# Nanobody variants against a Basidiomycota thiamine-binding domain protein

The target is a thiamine-binding protein domain-containing protein from Basidiomycota: MSSSSDNDLYAVADFCLIPIGTANPSVAEEVAECQRVLEKSGLKFTLHGYGTNLEGPWSQVSKAIHDCHAAVHAKGALRIATDIRIGTRVDRDTPFGEGNDHKVRRVQDILAKSSTSPES

The starting binder is a 125-residue nanobody: EVQLVESGGGVVQPGRSLRLSCAASGFDFEERIMHWVRQAPGKGLEWIGNIYNGGFTSYNPSLKSLVTISRDDSTNTLYLQMNSLRAEDTAIYYCARGLGFSGGTTDILKYLDSWGKGTLVTVSS

A model of the two together, with the target as the first chain:
């Protein structure tokens, strides 16, 4: 009966999962497994060169990262460390799916204005 | 077999309210993120909003003041409450089950893996 939605914060995050002690120095297979997990999560995510952006309600972001660990362990990794940066804000609502992308878009918009219309 | 069946559509006068339902079966409804989408005559699909497992909701900013999405996990039912309906809200309304997605919110429609057949809402005097 209780609603947890009023207490759950919209989280804008980035994480980098690091398998420890595997024989293969490449982690691409483990990252690919994380992407498969995230495809089922319903959350907005974006792979980049040093990790994965992820956003949504805090509880769902936390669960998705947990599920990435579980899936990578199931493939044979014995130890995993994950760096997580997670942010929240309460001064305004974050529109769905816009948390990470708007930061990039704002910079791109600033750069585009500078290149096309210098004021005289 | 995943099934999503919308109901509650019909003809309604402008300014009135309407609640749509979506009955879900064939999957673990309470573990899935669910969406509402609409398509006005001659127009493309428009994402309305979603509701996460756990009840957190997100909305298309242009519709946020007009709609409320809710779910009842005990009956496997998704709801869309619409208020102050206008002629431009005439559309086929679909419920859909969500996958994780990348890209902007316009790409979210590519990550809806199961869709209902839709229910028509006509707002006319």
């Amino acid at each position: 009966m209780s609603s947890s939605s009023d207490n759950d914060l919209y989280a804008v995050a980035d994480f980098c999962l690091i398998p420890i002690g595997t024989a293969n120095p490449s982690v691409a297979e483990e990252v690919a497994e994380c992407q498969r997990v995230l495809e089922k999560s319903g959350l907005k995510f974006t792979l980049h060169g040093y990790g994965t952006n992820l956003e949504g309600p805090w509880s769902q972001v936390s669960k998705a990262i947990h599920d990435c660990h579980a899936a990578v362990h199931a493939k044979g990794a014995l130890r995993i460390a994950t760096d997580i940066r997670i942010g929240t804000r309460v001064d305004r609502d974050t529109p769905f799916g816009e948390g990470n992308d708007h930061k990039v878009r704002r910079v791109q918009d600033i750069l585009a204005k500078s290149s096309t219309s210098p004021e005289s | 077999e995943v099934q999503l069946v919308e109901s509650g559509g019909g003809v309604v006068q402008p300014g009135r309210s309407l609640r749509l339902s979506c009955a879900a079966s064939g999957f673990d409804f309470e573990e899935r993120i669910m969406h509402w989408v609409r398509q006005a005559p001659g127009k493309g699909l428009e994402w309305i909003g979603n509701i996460y497992n756990g009840g957190f909701t997100s909305y298309n900013p242009s519709l946020k003041s007009l709609v409320t999405i809710s779910r009842d996990d005990s009956t496997n039912t998704l709801y869309l409450q619409m208020n102050s309906l206008r002629a431009e809200d005439t559309a086929i309304y679909y419920c859909a089950r969500g996958l994780g997605f990348s890209g902007g919110t316009t790409d979210i429609l590519k990550y809806l893996d199961s869709w209902g057949k839709g229910t028509l809402v006509t707002v006319s005097s």

The target site spans helix residues such as E39, K40, Q60 and K63, strand residues Y10, K44, F45 and P57, and loop residues including G42, L43 and F96 to E98. Numbering is sequential along each chain and follows no antibody scheme. All structures and outcomes here are computed predictions, not laboratory measurements.

Each design makes replacements in the template, meaning the best binder so far.

Design 1. N53Q and S58K in CDR2 accompany F101D and G104R in CDR3. The starting binder has no reliable placement, so the old contacts are unknown. Relative to the template, this design is predicted to bind worse. Its placement is also uncertain, leaving the decline unexplained.

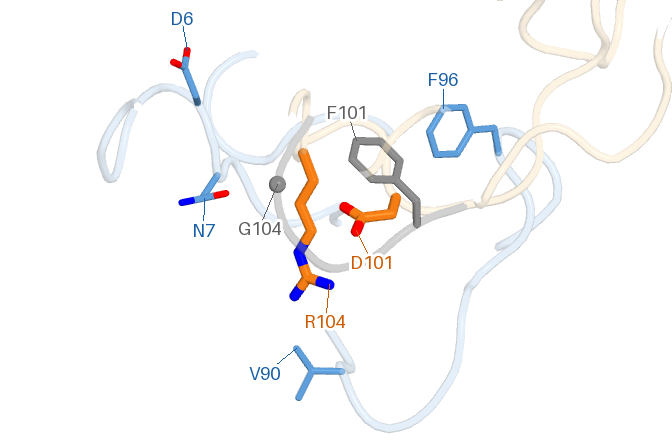
F101D and G104R near target D6, N7, V90 and F96, with the old binder overlaid on the new pose (old side chains gray, new orange, target blue). In every panel, a dashed line is a polar contact in that particular model; the text follows the consensus of the predictions, so the two can differ.

Design 2. N53P alone changes a CDR2 asparagine whose contacts are unknown. The mutant looks like an improvement in the prediction and becomes the template. The binder now settles into a defined position, with P53 against target Q60. Proline restricts the backbone and may hold CDR2 in a suitable shape.

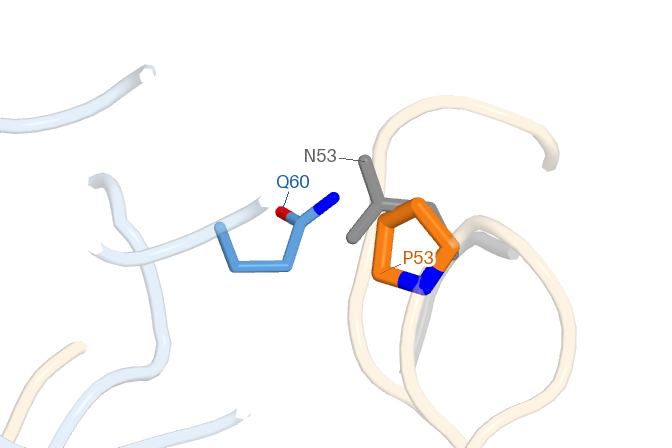
N53P beside target Q60.

Design 3. Y52I, G55E, F56Y and T105S come together. Y52 lies against target L43, P57, Q60 and F96, and F56 against target D8, Y10 and P57, while G55 has no steady partner. T105 meets target F96 to E98, hydrogen-bonding to the glutamate. With these replacements, the complex is predicted to be far less stable. The placement becomes uncertain, possibly because several contacts change at once.

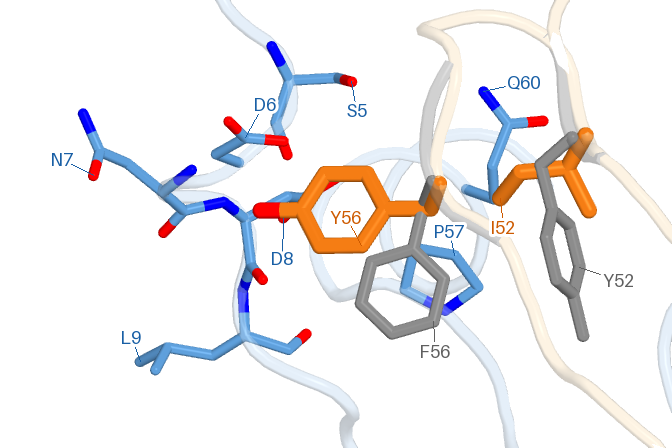
F56Y and Y52I overlaid on the earlier pose, near target D8, P57 and Q60.

Design 4. The replacements are F56S, G100Y, T105K and I108W. F56 and T105 sit as just described, G100 shares a backbone hydrogen bond with target E39, and I108 rests on target F96. Of the two, the better predicted binder is the template, by far. The variant cannot be placed reliably. Lost aromatic packing or crowding in CDR3 could be responsible.

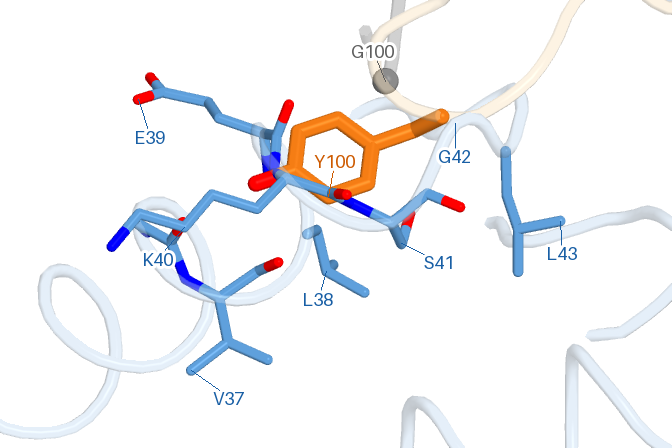
G100Y overlaid on the earlier pose, near target R36 through L43.

Design 5. G54Y replaces a CDR2 glycine whose backbone hydrogen-bonds to target S5. Relative to the template, predicted binding deteriorates. No clear arrangement emerges, and the loop may need glycine's small size or flexibility.

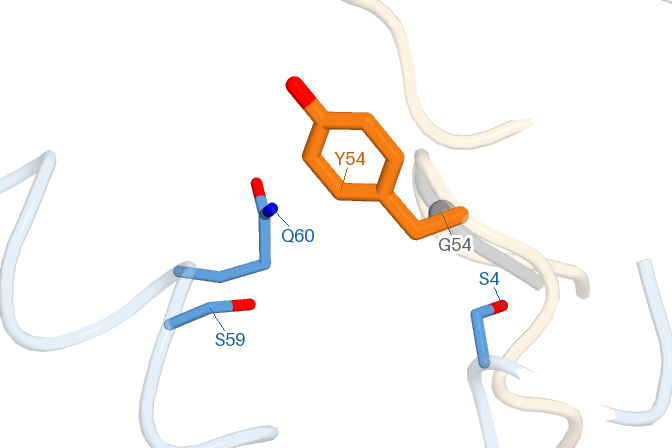
G54Y near target S4, S59 and Q60.

Design 6. Y52L changes only the tyrosine lying among target L43, P57, Q60 and F96. This design is expected to bind worse than the template. Its contacts are unresolved, but the shorter, branched leucine may fail to span this patch.

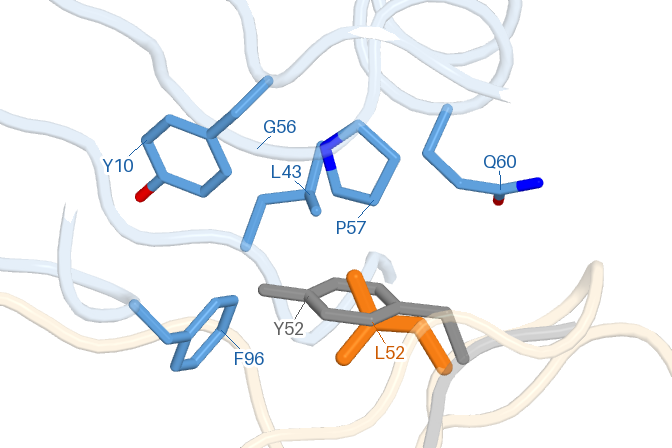
Y52L among target L43, P57, Q60 and F96.

Design 7. E31Q and I33A in CDR1 join N50I in CDR2 and I108F in CDR3. E31 grazes target K63, I33 rests on target G42, and N50 and I108 both meet target F96. The mutant looks like a large predicted improvement and becomes the template. Q31 hydrogen-bonds to target K63, A33 only brushes target G42, and I50 and F108 pack against target F96, while T105 loses its packing with target E98. Nonpolar isoleucine plausibly suits the target's phenyl ring better than asparagine does, though this design cannot separate the four effects.

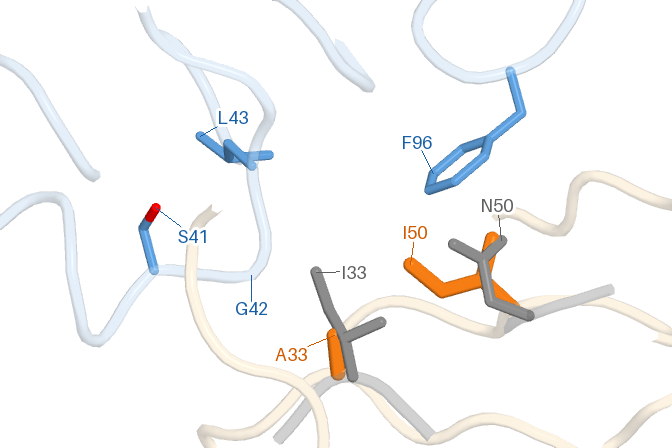
N50I and I33A near target S41, G42, L43 and F96.

Design 8. I50W, P53L, G100N and F101W are combined. I50, P53 and G100 engage target F96, Q60 and E39, respectively. F101 forms backbone hydrogen bonds with target L43 and F45 and nestles against target L43, K44 and F96. With these replacements, the complex is expected to be much less stable. It has no dependable pose, perhaps because the tryptophans crowd the interface or the loops change shape.

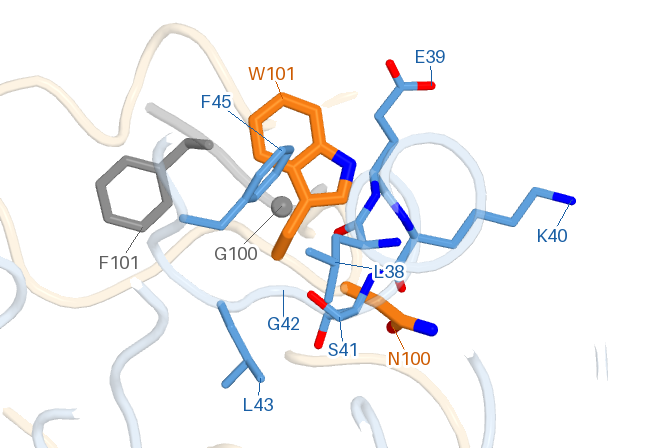
F101W and G100N overlaid on the earlier pose, near target E39, L43 and F45.

Design 9. I50N returns the isoleucine on target F96 to asparagine. Of the two, the template is predicted to bind far better. N50 still touches that ring, but Q31 loses its hydrogen bond to target K63. This single reversal shows that I50 matters, probably because a polar amide makes a poorer partner for a hydrophobic surface.

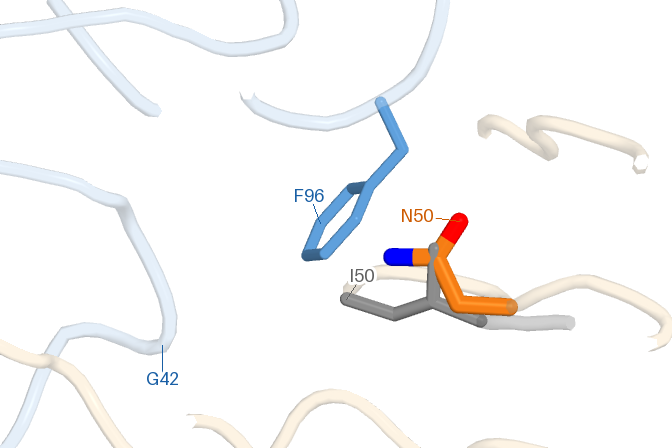
I50N near target G42 and F96.

Design 10. S58P changes a CDR2 serine that also lies against target F96. Predicted binding deteriorates sharply relative to the template. The binder loses its defined position. Proline lacks a backbone NH and may distort this stretch, so its benefit at position 53 does not generalize.

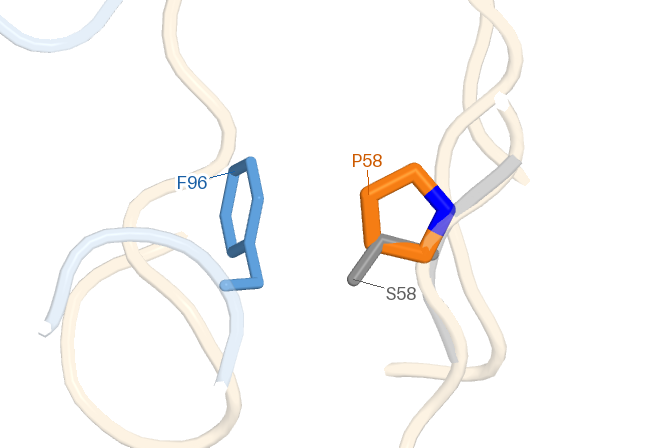
S58P overlaid on the earlier pose, beside target F96.

Design 11. Y52F comes with L99F, G100A and T105R. Y52 occupies its usual patch, L99 skims target E39 and G42, G100 bonds to the backbone of target E39, and T105 rests on target G97. This design is predicted to bind far worse than the template. F52 and F99 keep the old contacts, but A100 trades the hydrogen bond for packing and R105 only grazes target K44. Framework W47 leaves target F96, although S58 gains a hydrogen bond to that residue's backbone. Disturbance of CDR3 is a plausible cause.

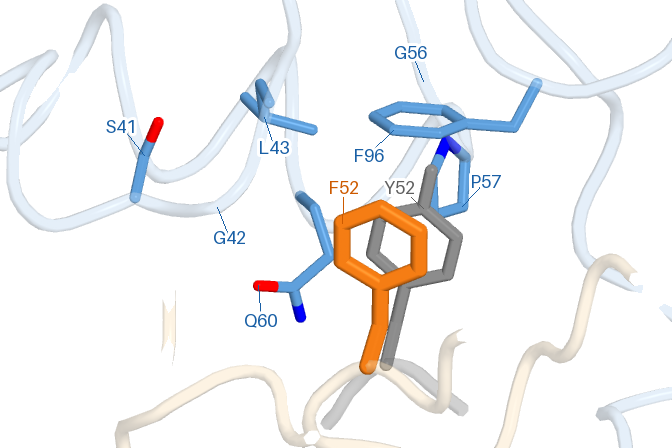
Y52F among target L43, P57, Q60 and F96.

Design 12. The replacements are Y52W, G54L, S58F and F101R. Y52, S58 and F101 all touch target F96, while G54 brushes target S5. The mutant looks like a large step backward in the prediction. W52 adds a hydrogen bond to the backbone of target G42, L54 reaches target S59, Q60 and K63, and F58 stays on target F96. R101 keeps its backbone bonds but packs only against target K44. W47 and I50 leave target F96, and P53 stops packing against target Q60. The lost hydrophobic packing may outweigh the new contacts.

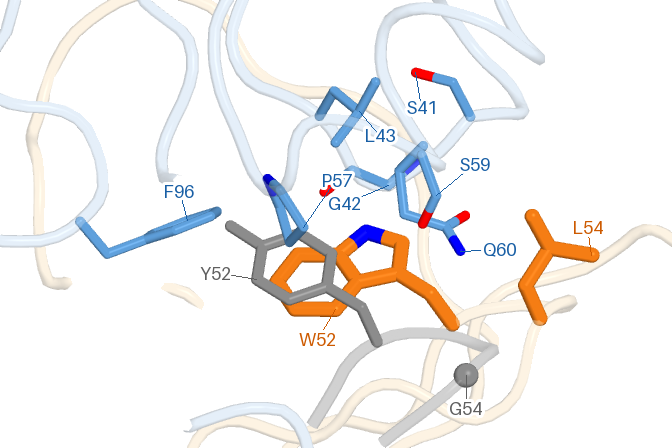
Y52W and G54L near target G42, S59, Q60 and F96.

Design 13. Y52M again changes the tyrosine touching target L43, P57, Q60 and F96. The complex is predicted to be about as stable as before, and the template stays. M52 meets target G42, L43 and Q60. F56 gains target F96 as W47 loses it, and F101 gains target G42. Flexible, unbranched methionine may adapt where leucine cannot, with its neighbors compensating.

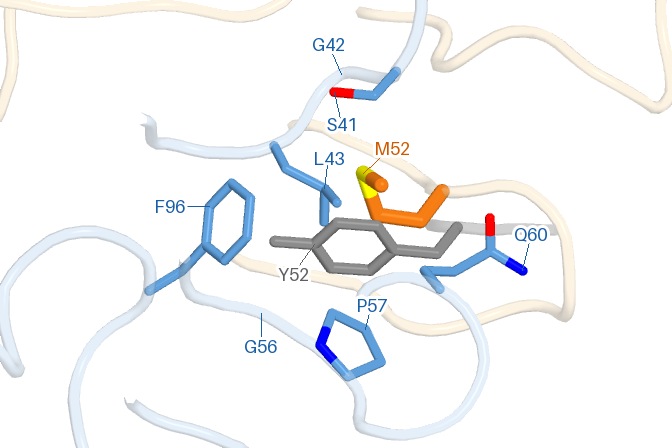
Y52M among target G42, L43, P57, Q60 and F96.

Design 14. T105Q replaces the CDR3 threonine resting on target G97. The better predicted binder is the template, by a wide margin. The variant's contacts cannot be assigned, but glutamine may be too long to sit so close to the target loop.

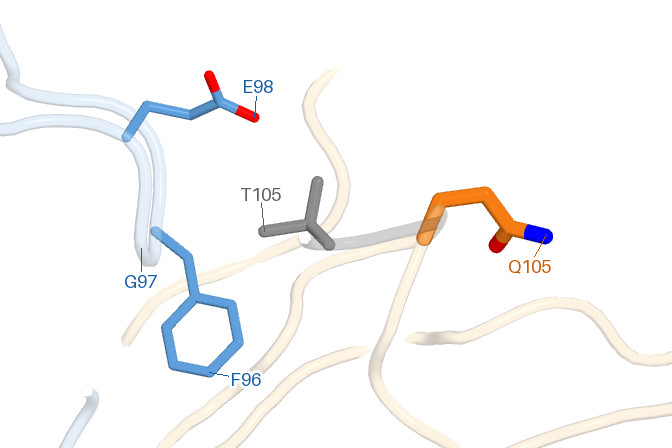
T105Q overlaid on the earlier pose, near target F96, G97 and E98.

Design 15. Y52T, F56Y, L99I and F108W come together. Y52 and F56 share target P57, L99 skims target E39 and G42, and F108 meets target F96. Relative to the template, modelled binding deteriorates greatly. Without a trustworthy pose, the contacts offer no explanation.

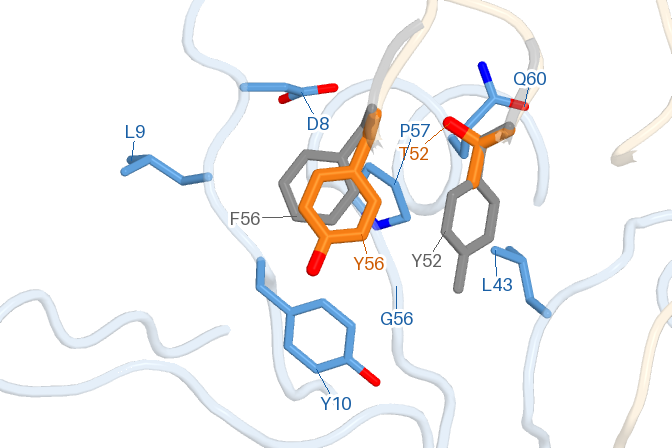
F56Y and Y52T overlaid on the earlier pose, near target D8, Y10, L43 and P57.

Design 16. F108I returns the phenylalanine on target F96 to isoleucine. This design is predicted to bind better and becomes the template. I108 keeps the same partner, and T105 once more packs against and hydrogen-bonds to target E98. The smaller side chain may let CDR3 seat better, suggesting that design 7 gains despite I108F.

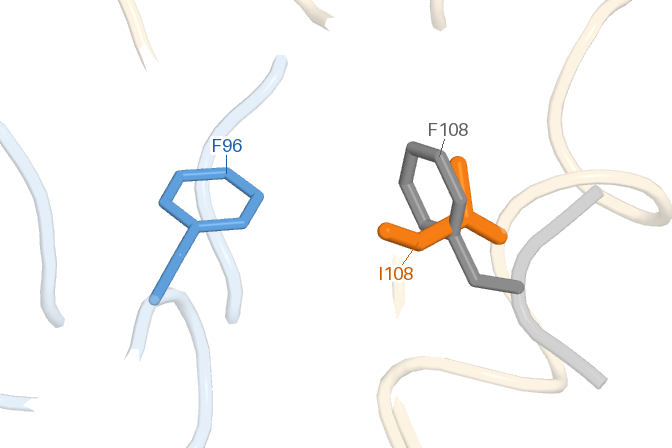
F108I beside target F96.

Design 16 is the best overall. It carries E31Q, I33A, N50I and N53P, has a confidently modelled interface, and is predicted to bind far better than the start.

Its sequence is: EVQLVESGGGVVQPGRSLRLSCAASGFDFEQRAMHWVRQAPGKGLEWIGIIYPGGFTSYNPSLKSLVTISRDDSTNTLYLQMNSLRAEDTAIYYCARGLGFSGGTTDILKYLDSWGKGTLVTVSS

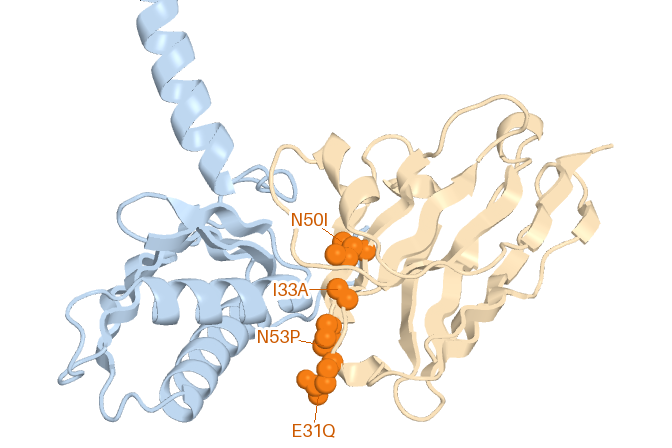
The final complex, with the target pale blue, the binder pale orange and side chains that differ from the start as orange spheres.

The predictions favor a binder that surrounds target F96 with mostly nonpolar side chains, here W47, I50, Y52, S58, F101 and I108. Isoleucine is preferred over asparagine at binder position 50 and over phenylalanine at 108. Position 52 accepts tyrosine or methionine against target L43 and Q60, with proline favored at 53 and glycine at 54. F56 covers target Y10 and P57, though it is never varied alone.

Hydrogen bonds complete the modelled interface, with their individual worth untested. G100 and F101 pair with the target backbone at E39, L43 and F45, while Q31, R32, G103 and T105 bond to target K63, K40, K44 and E98, respectively. The predictions disfavor leucine at binder position 52, tyrosine at 54, proline at 58 and glutamine at 105. Replacing G100 or F101 also looks risky, although that evidence comes only from combined replacements.